The starting design is an 84-residue minibinder that lies across the strands of a pyridoxamine 5'-phosphate oxidase from Nocardioides, possibly one domain of the protein. No experiment stands behind the structures or binding outcomes here; both are predictions.

Target sequence: MSIPVDVADLEQALADFGAGYLMTIGSGGRVKVVTVEPTVSDGVVVVSGPGKGTIANLAGNANVTLVFPPVLPKGFTLLVDGTAEAAGEDVRIAPSGAVLHRPAMHADGPPPPSSAGEQTDSCGNDCAPVTSTA

Starting binder: QRLSATIEVADAETEAALEAGLPAAARSRPGESPREVFDRHFGDFDVLLDMLRRLESGRVESVTEVVRMPDGRLRRFRVVLEPN

Co-folded model of the target and the binder:
């Protein structure tokens, strides 16, 4: 299930998550993954000191993806795509799109964060909008 | 906790293509984003997140999983800690 997140709301969306992963494309086309704690400043995602290997990758391919794992059991993953440029030892990412995602087997998990847009997929067999329990 | 890792494909078809200078299915294509690589190769982000969580535990330096590709074939993927 994927729920779009407006990149204009990305700062709010990130507030519901902890540390994430910055993924870059390196030499030979390999994906490099590093743990990051990004912030948002004026619509730009800022990653402080992700490492020289990560920064070096941007010269060959500026397309990056941030992945924020669920905070709650069966919760949503936040995926942010964008283009990145080095700023000294930091990386600045212009976000181009973001989604909240979880597999169908986790559809009985907690509701999406308040920053989520309209759900793009119907609930599967997990649609039980009415509960009789208290 | 700082994770730094690389995703590598571990199967004979991929290794043969790399040695011949041909594009490998597990590697990026020109201009491809990391998200697009994952969508083409993993089919399920939960597998990747589980592999990364195991690396973050500090108990292992690599994780290998068999992942179902979008074409239905199974591939062995390896995520390996490396210097950042």
């Amino acid at each position: 299930m994927s729920i779009p997140v407006d990149v204009a709301d990305l700062e709010q969306a990130l507030a519901d998550f902890g540390a994430g992963y910055l993924m870059t494309i390196g030499s030979g086309g390999r994906v490099k993954v590093v743990t990051v704690e990004p912030t948002v400043s004026d619509g730009v995602v800022v990653v402080s000191g992700p490492g020289k290997g990560t920064i070096a990758n941007l010269a060959g391919n500026a397309n990056v993806t941030l992945v924020f794992p669920p905070v709650l059991p069966k919760g949503f993953t936040l995926l942010v795509d964008g283009t990145a440029e080095a700023a000294g030892e930091d990386v600045r990412i212009a976000p181009s799109g973001a989604v909240l995602h979880r597999p169908a087997m986790h559809a009985d998990g907690p509701p999406p964060p308040s920053s989520a847009g309209e759900q793009t997929d119907s609930c599967g067999n997990d649609c039980a909008p009415v509960t009789s329990t208290a | 906790q700082r994770l730094s890792a690389t995703i590598e494909v571990a199967d004979a078809e991929t290794e043969a293509a790399l040695e011949a200078g041909l594009p490998a299915a597990a590697r990026s294509r020109p201009g491809e984003s990391p998200r697009e690589v994952f969508d083409r190769h993993f089919g399920d982000f939960d597998v990747l997140l589980d592999m990364l969580r195991r690396l973050e535990s500090g108990r292992v330096e690599s994780v290998t999983e068999v992942v179902r590709m979008p074409d239905g074939r199974l591939r062995r993927f390896r995520v390996v800690l490396e210097p950042n």

The binder's N-terminal stretch, L3 to I7, pairs backbone to backbone with target V31, V33 and T35. A binder loop, R27 to E32, runs past target G28, G29, N61 and N63. From helix 2, P34 settles among target M23, T24, I25, V64 and T65, while R35 forms a salt bridge with target D81. Helix 3 lays F45, L49 and L52 over target L79, T77 and Y21. Each variant is made from the parent sequence, meaning the best design so far.

## Variant 1: G31S+R35M

With G31S+R35M installed, the design is predicted to be an inferior binder. Methionine still leans on target T65, but loses arginine's salt bridge to target D81 and its contact with L79. Serine at 31 gives up the backbone hydrogen bond to target N63, and the nearby binder loop loosens against target G28 and G29. Either mutation could be responsible.

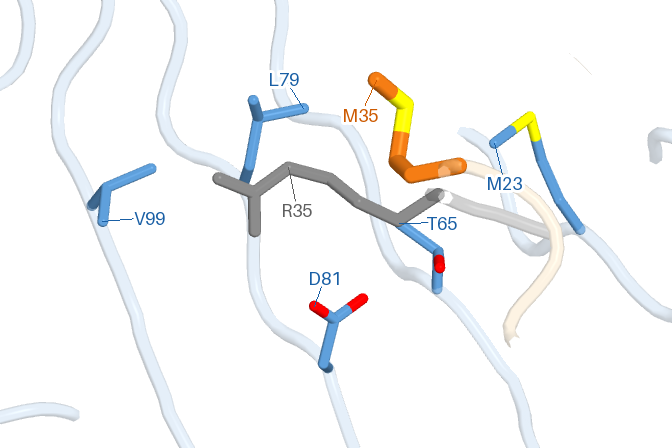
R35M beside target T65, L79 and D81, with the old side chain gray, the new one orange and target residues blue. In every panel, a dashed line is a polar contact in that particular model; only those that persist from model to model count as bonds in the text.

## Variant 2: P34W+R53I

If P34W+R53I is made, binding is likely to be far poorer. The complex cannot be modelled reliably, so there are no new contacts to read. In the parent sequence, R53 only grazes target Y21, whereas P34 is closely surrounded, so I suspect the indole is too large for the proline's site.

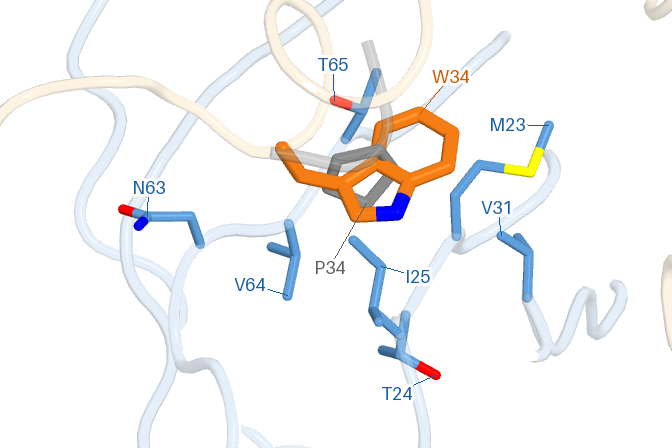
P34W with target M23, T24, I25, V64 and T65.

## Variant 3: A5I+R27W+E32L

The A5I+R27W+E32L variant's predicted affinity sinks below that of the parent sequence. Isoleucine adds side-chain contact with target V33, tryptophan spreads over target S27 to G29, and leucine keeps the backbone bond to target N61. However, the hydrogen bond to target G28 goes, as does the backbone pairing of binder S28 with target G29. The added hydrophobic surface may not make up for a less well seated loop.

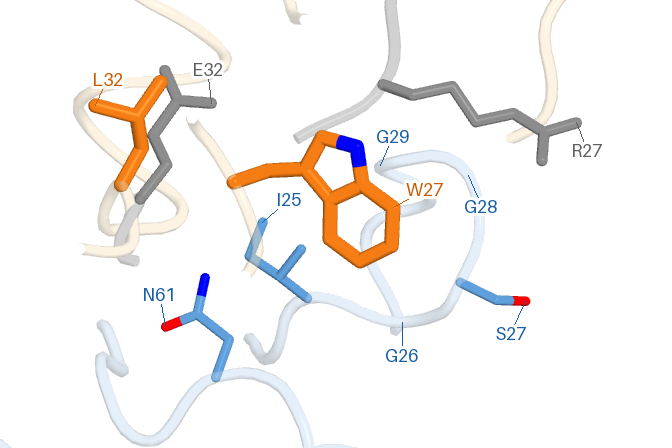
R27W and E32L near target S27, G28, G29 and N61, with the old binder laid onto the new pose.

## Variant 4: P34L+L49H

In terms of predicted binding, P34L+L49H is a large step backward. No trustworthy pose emerges, so any explanation rests on the old contacts. Leucine may crowd the proline's site, while histidine puts a polar ring where binder L49 meets target Y21 and T77.

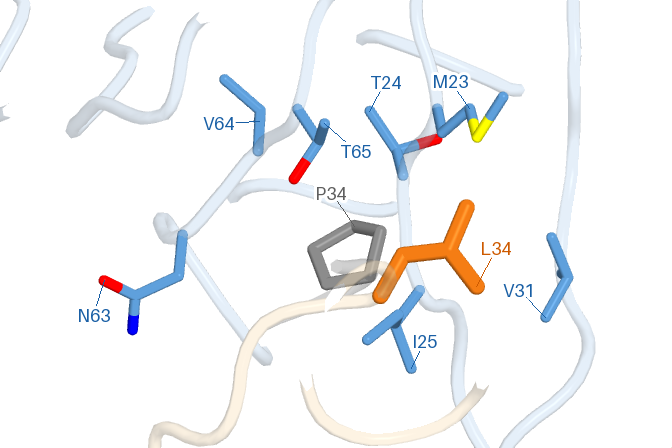
P34L among target M23, T24, I25, V64 and T65.

## Variant 5: I7L+R27S+P34V

With I7L+R27S+P34V installed, the design is expected to bind less well. Leucine keeps the strand pairing with target V31 but no longer reaches target V33, and serine only brushes target G28 and G29. Valine holds target M23, T24 and I25 and picks up V31, but lets go of V64 and T65. Each mutation sheds something, so the cost may be shared.

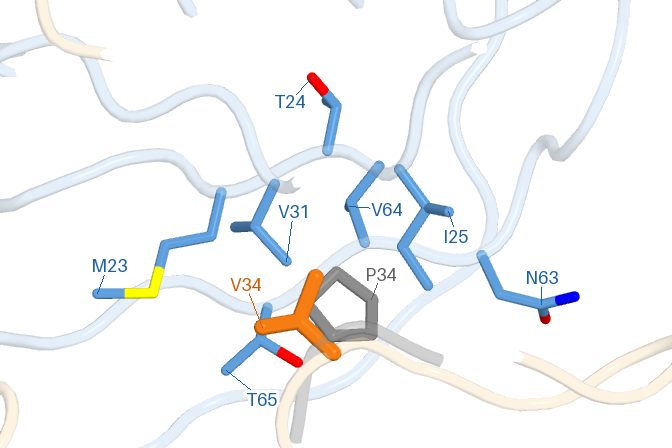
P34V with target M23, I25, V31, V64 and T65.

## Variant 6: R35K+F45Y

If R35K+F45Y is made, predicted binding is comparable, and the parent sequence is kept. Lysine retains the backbone bond to target T65 and still lies against target D81, though without the salt bridge. Tyrosine covers target L79 as phenylalanine does, and binder D46 gains a hydrogen bond to target H106. The salt bridge thus seems dispensable here, perhaps because a long, positive side chain remains beside the acid.

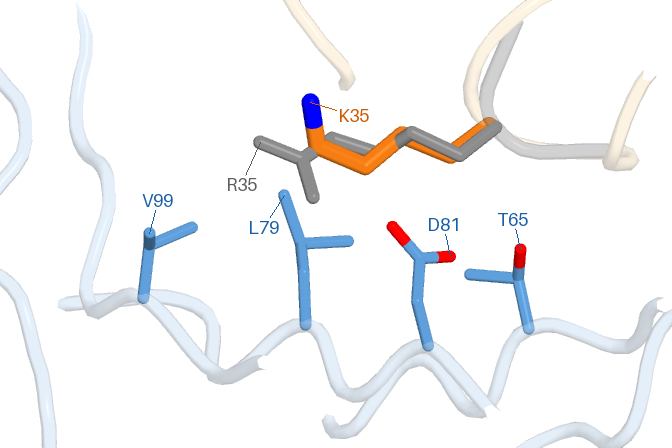
R35K beside target T65, L79, D81 and V99.

## Variant 7: P34S+N84S

The P34S+N84S variant's computed affinity falls below the parent sequence's. Serine at 34 finds a hydrogen bond to the backbone of target M23, but loses target T24, V64 and T65. At the binder's C-terminus, the bond to the backbone of target P50 disappears. The new polar contact is plausibly a poor trade for the proline ring's fit, though N84S may contribute.

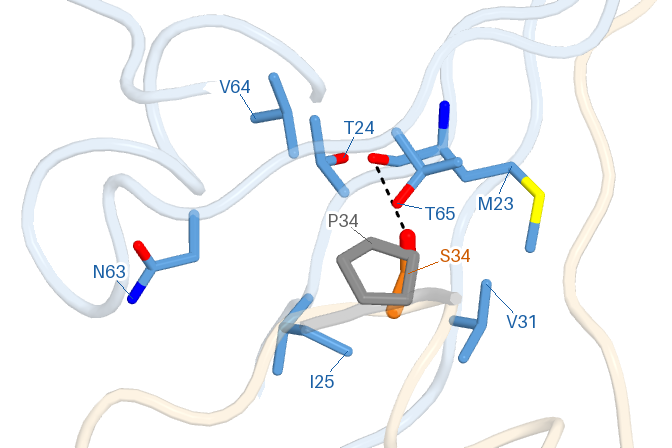
P34S among target M23, T24, I25, V64 and T65.

## Variant 8: L3S+R35N

For modelled binding, L3S+R35N is a major setback. Serine loses leucine's contact with target Y21 along with the backbone bonds to target T35, which suggests that the side chain helps hold this end of the chain in place. Asparagine hydrogen-bonds to target D81, but carries no charge and falls short of target L79.

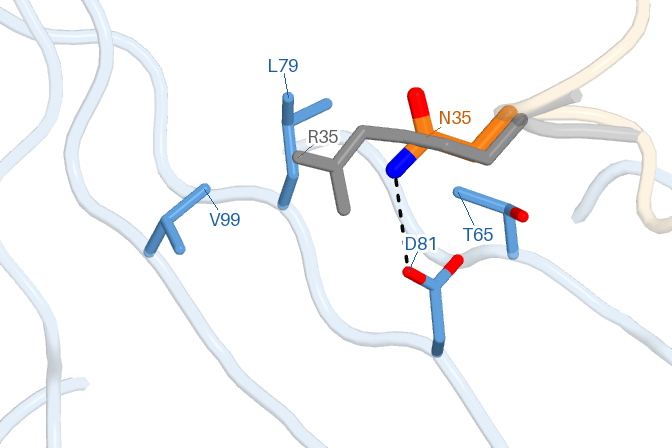
R35N beside target T65, L79 and D81.

## Variant 9: R35I+P83F

With R35I+P83F installed, the prediction is a much weaker binder. Isoleucine stays on target T65 but loses L79 and has nothing to offer the D81 carboxylate. Phenylalanine finds no lasting partner, and the hydrogen bonds from binder S4 to target K32 and from binder N84 to target P50 vanish. Removing the proline may unsettle the tail, compounding the loss at 35.

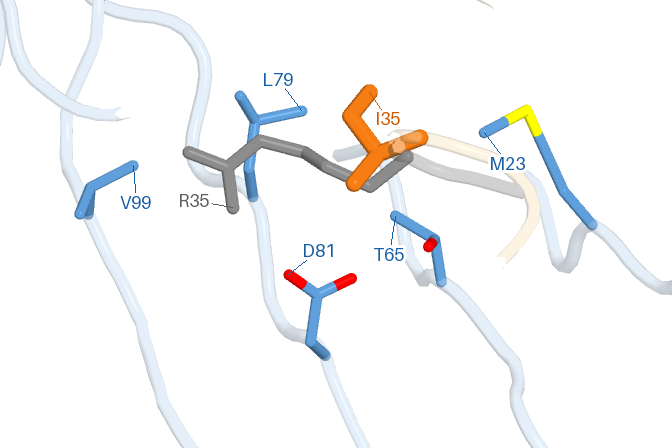
R35I with target M23, T65, L79 and D81.

## Variant 10: L3H+I7T

If L3H+I7T is made, binding is expected to be much poorer. Histidine comes away from target Y21 and T35. Threonine preserves the backbone bond to target V31, but not isoleucine's nonpolar contact with target V31 and V33. My reading is that the strand pairing needs hydrophobic side chains to support it.

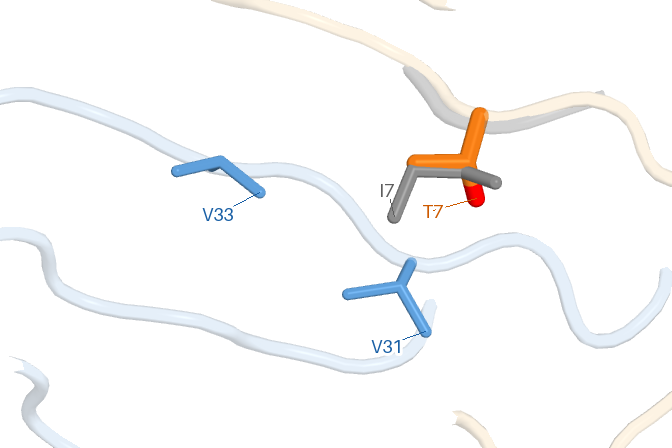
I7T opposite target V31 and V33.

## Variant 11: P34A+R35H+F45E

The P34A+R35H+F45E variant's predicted affinity drops below the parent sequence's. Alanine reaches only M23 and I25 on the target, while histidine keeps arginine's neighbours, with a hydrogen bond to target D81 replacing the salt bridge. Glutamate leaves target L79 to hydrogen-bond with target T77 and H101. Polar groups must shed water to make such bonds, so these may not repay the lost packing.

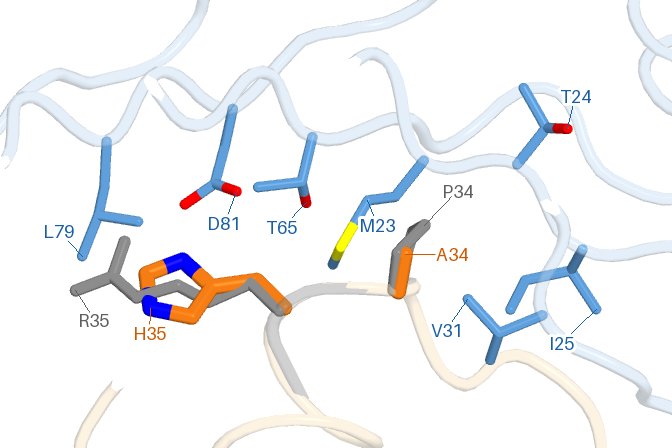
P34A and R35H with target M23, I25, T65, L79 and D81.

## Variant 12: L49E+E56Y

In terms of computed binding, L49E+E56Y is a long step back. Glutamate at 49 leaves target Y21, touching target P69 and hydrogen-bonding to T77. Tyrosine at 56 lies against target Y21 and T35 and bonds to the backbone of target V33. Meanwhile binder L3 loses its bonds to target T35, and binder E82 its salt bridge to target K32. The ring may be displacing the binder's N-terminus, and burying a charge at 49 could add to the cost.

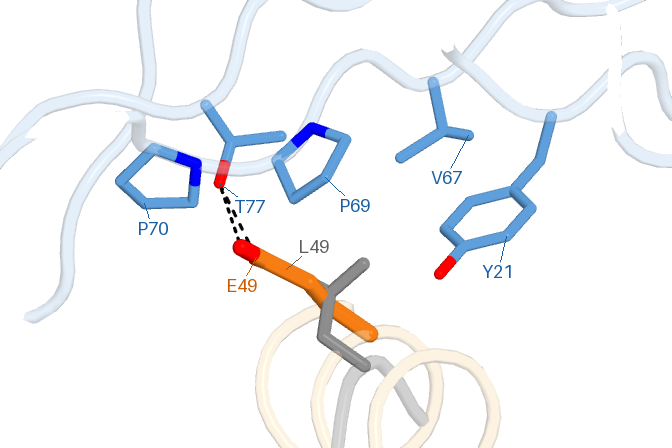
L49E among target Y21, V67, P69 and T77.

## Variant 13: F42W+E82D

With F42W+E82D installed, the design is predicted to be a superior binder, and it becomes the parent sequence. The contacts do not explain the gain: neither aromatic residue at 42 steadily touches the target, and aspartate keeps glutamate's salt bridge to target K32. Tryptophan might brace the binder internally, or the shorter acid might be easier to hold still.

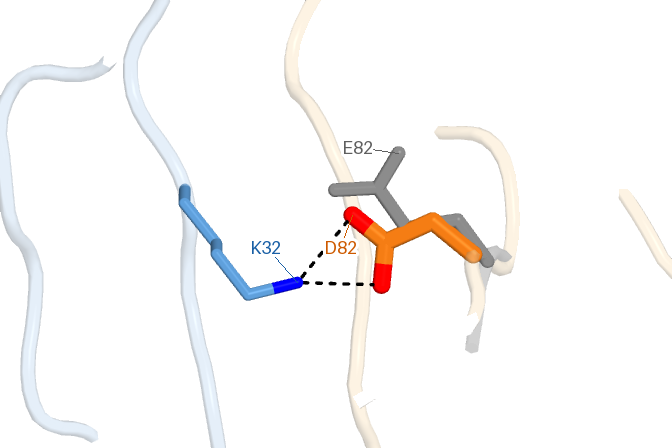
E82D beside target K32.

## Variant 14: P23A+S28A+V63L

If P23A+S28A+V63L is made, binding is predicted to be better, and these mutations are carried forward too. In the parent sequence, S28 merely rests against target G29. Alanine also touches target I25 and pairs its backbone with target G29, recovering contacts seen in the starting design, while binder R27 gains contact with target R30. A better seated loop is a plausible cause, but binder positions 23 and 63, though off the interface, could act through the fold.

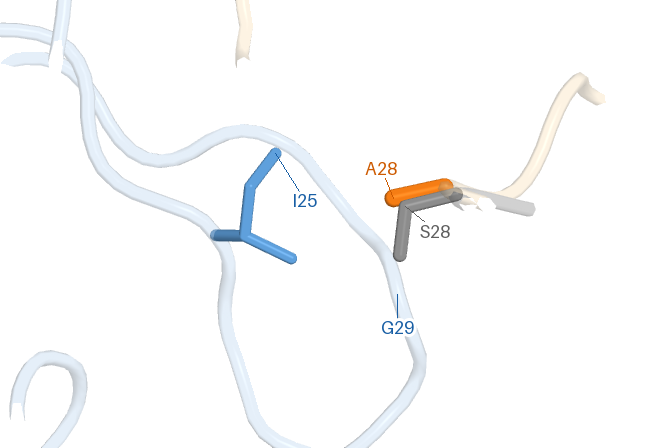
S28A next to target I25 and G29.

## Variant 15: R27Y+E32G+S33P

The R27Y+E32G+S33P variant's modelled affinity sinks far below that of the new parent sequence. Tyrosine loses arginine's hold on target G28 to R30, glycine drops the backbone bond to target N61, and binder A28 releases target I25 and G29. Proline does reach target D81, but adjacent glycine and proline substitutions change backbone preferences sharply and may reshape the loop.

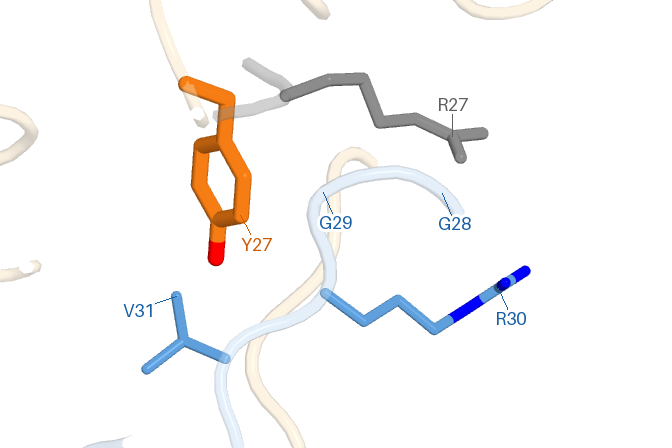
R27Y near target G28, G29, R30 and V31.

## Variant 16: P34K+R35Y+F45W

For predicted binding, P34K+R35Y+F45W is a large loss. Lysine abandons the proline's site for a salt bridge with target D81. Tyrosine hydrogen-bonds to the same acid and meets target L79 and V99, but loses T65, while tryptophan keeps phenylalanine's contacts with target V67 and L79. The binder shifts, and its R27 leaves target G28 and G29. Pairing with the acid apparently cannot replace the original seating of helix 2.

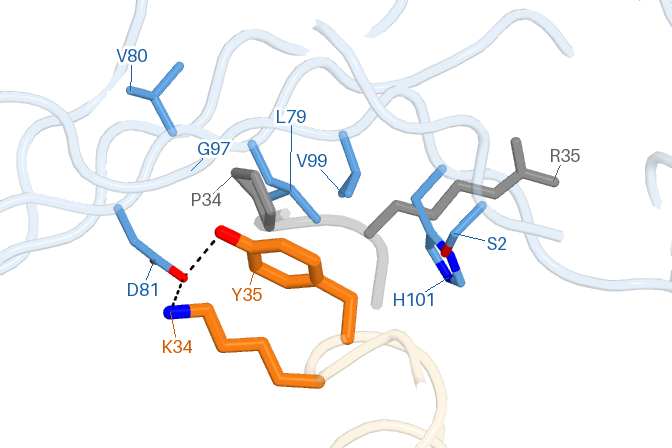
R35Y and P34K near target L79, D81 and V99, with the old binder laid onto the new pose.

## Variant 17: A26V+L48G

With A26V+L48G installed, the design is expected to bind far more weakly, so the parent sequence stands. Valine gains contact with target V31, but the binder moves and its L3 loses target Y21 and T35. Although binder L48 only skims target M23, glycine there could destabilize helix 3; alternatively, the larger valine may push the binder out of position.

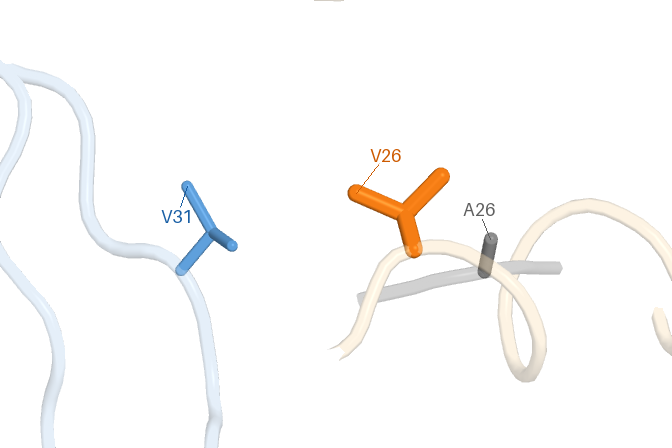
A26V beside target V31, with the old binder laid onto the new pose.

## The final design and what the target favors

The best design is variant 14, carrying P23A+S28A+F42W+V63L+E82D. It has a confidently modelled interface and is predicted to bind far better than the start.

Final binder: QRLSATIEVADAETEAALEAGLAAAARARPGESPREVFDRHWGDFDVLLDMLRRLESGRVESLTEVVRMPDGRLRRFRVVLDPN

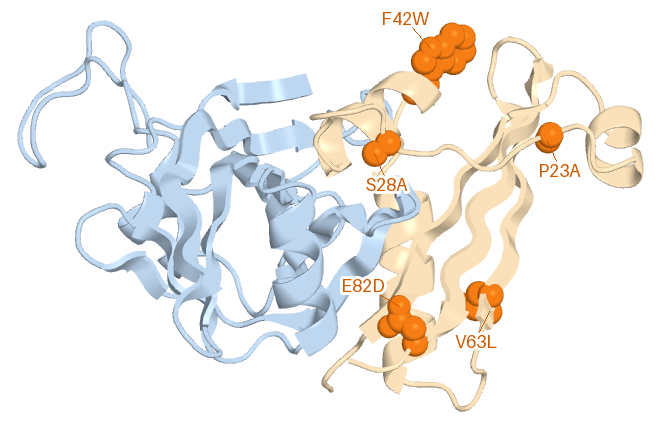
The final complex, with the target pale blue, the binder pale orange and side chains that differ from the start as orange spheres.

Because every variant combines mutations, the preferences of single positions are inferences. The predictions favor an N-terminal stretch paired with target V31 to T35 and supported by hydrophobic side chains at binder L3 and I7. They favor proline at binder 34, against target M23, T24, I25, V64 and T65: variants with small replacements fare worse, and those with large ones far worse. At binder 35, a long, positive side chain suits target D81, with lysine apparently able to stand in for arginine.

Along helix 3, the models favor an aromatic residue at 45 over target L79, leucines at 49 and 52 around target Y21, and glutamate at 56 to hydrogen-bond with that tyrosine. The favored loop keeps binder R27 and a small residue at 28 close to target G29, and an acid at binder 82 pairs with target K32. The predictions argue against bulk at 34, polar residues at the hydrophobic anchors, and changes likely to disturb the loop or helix 3. The computed gains come from leaving the central contacts intact while making conservative changes at the rim together with substitutions away from the interface.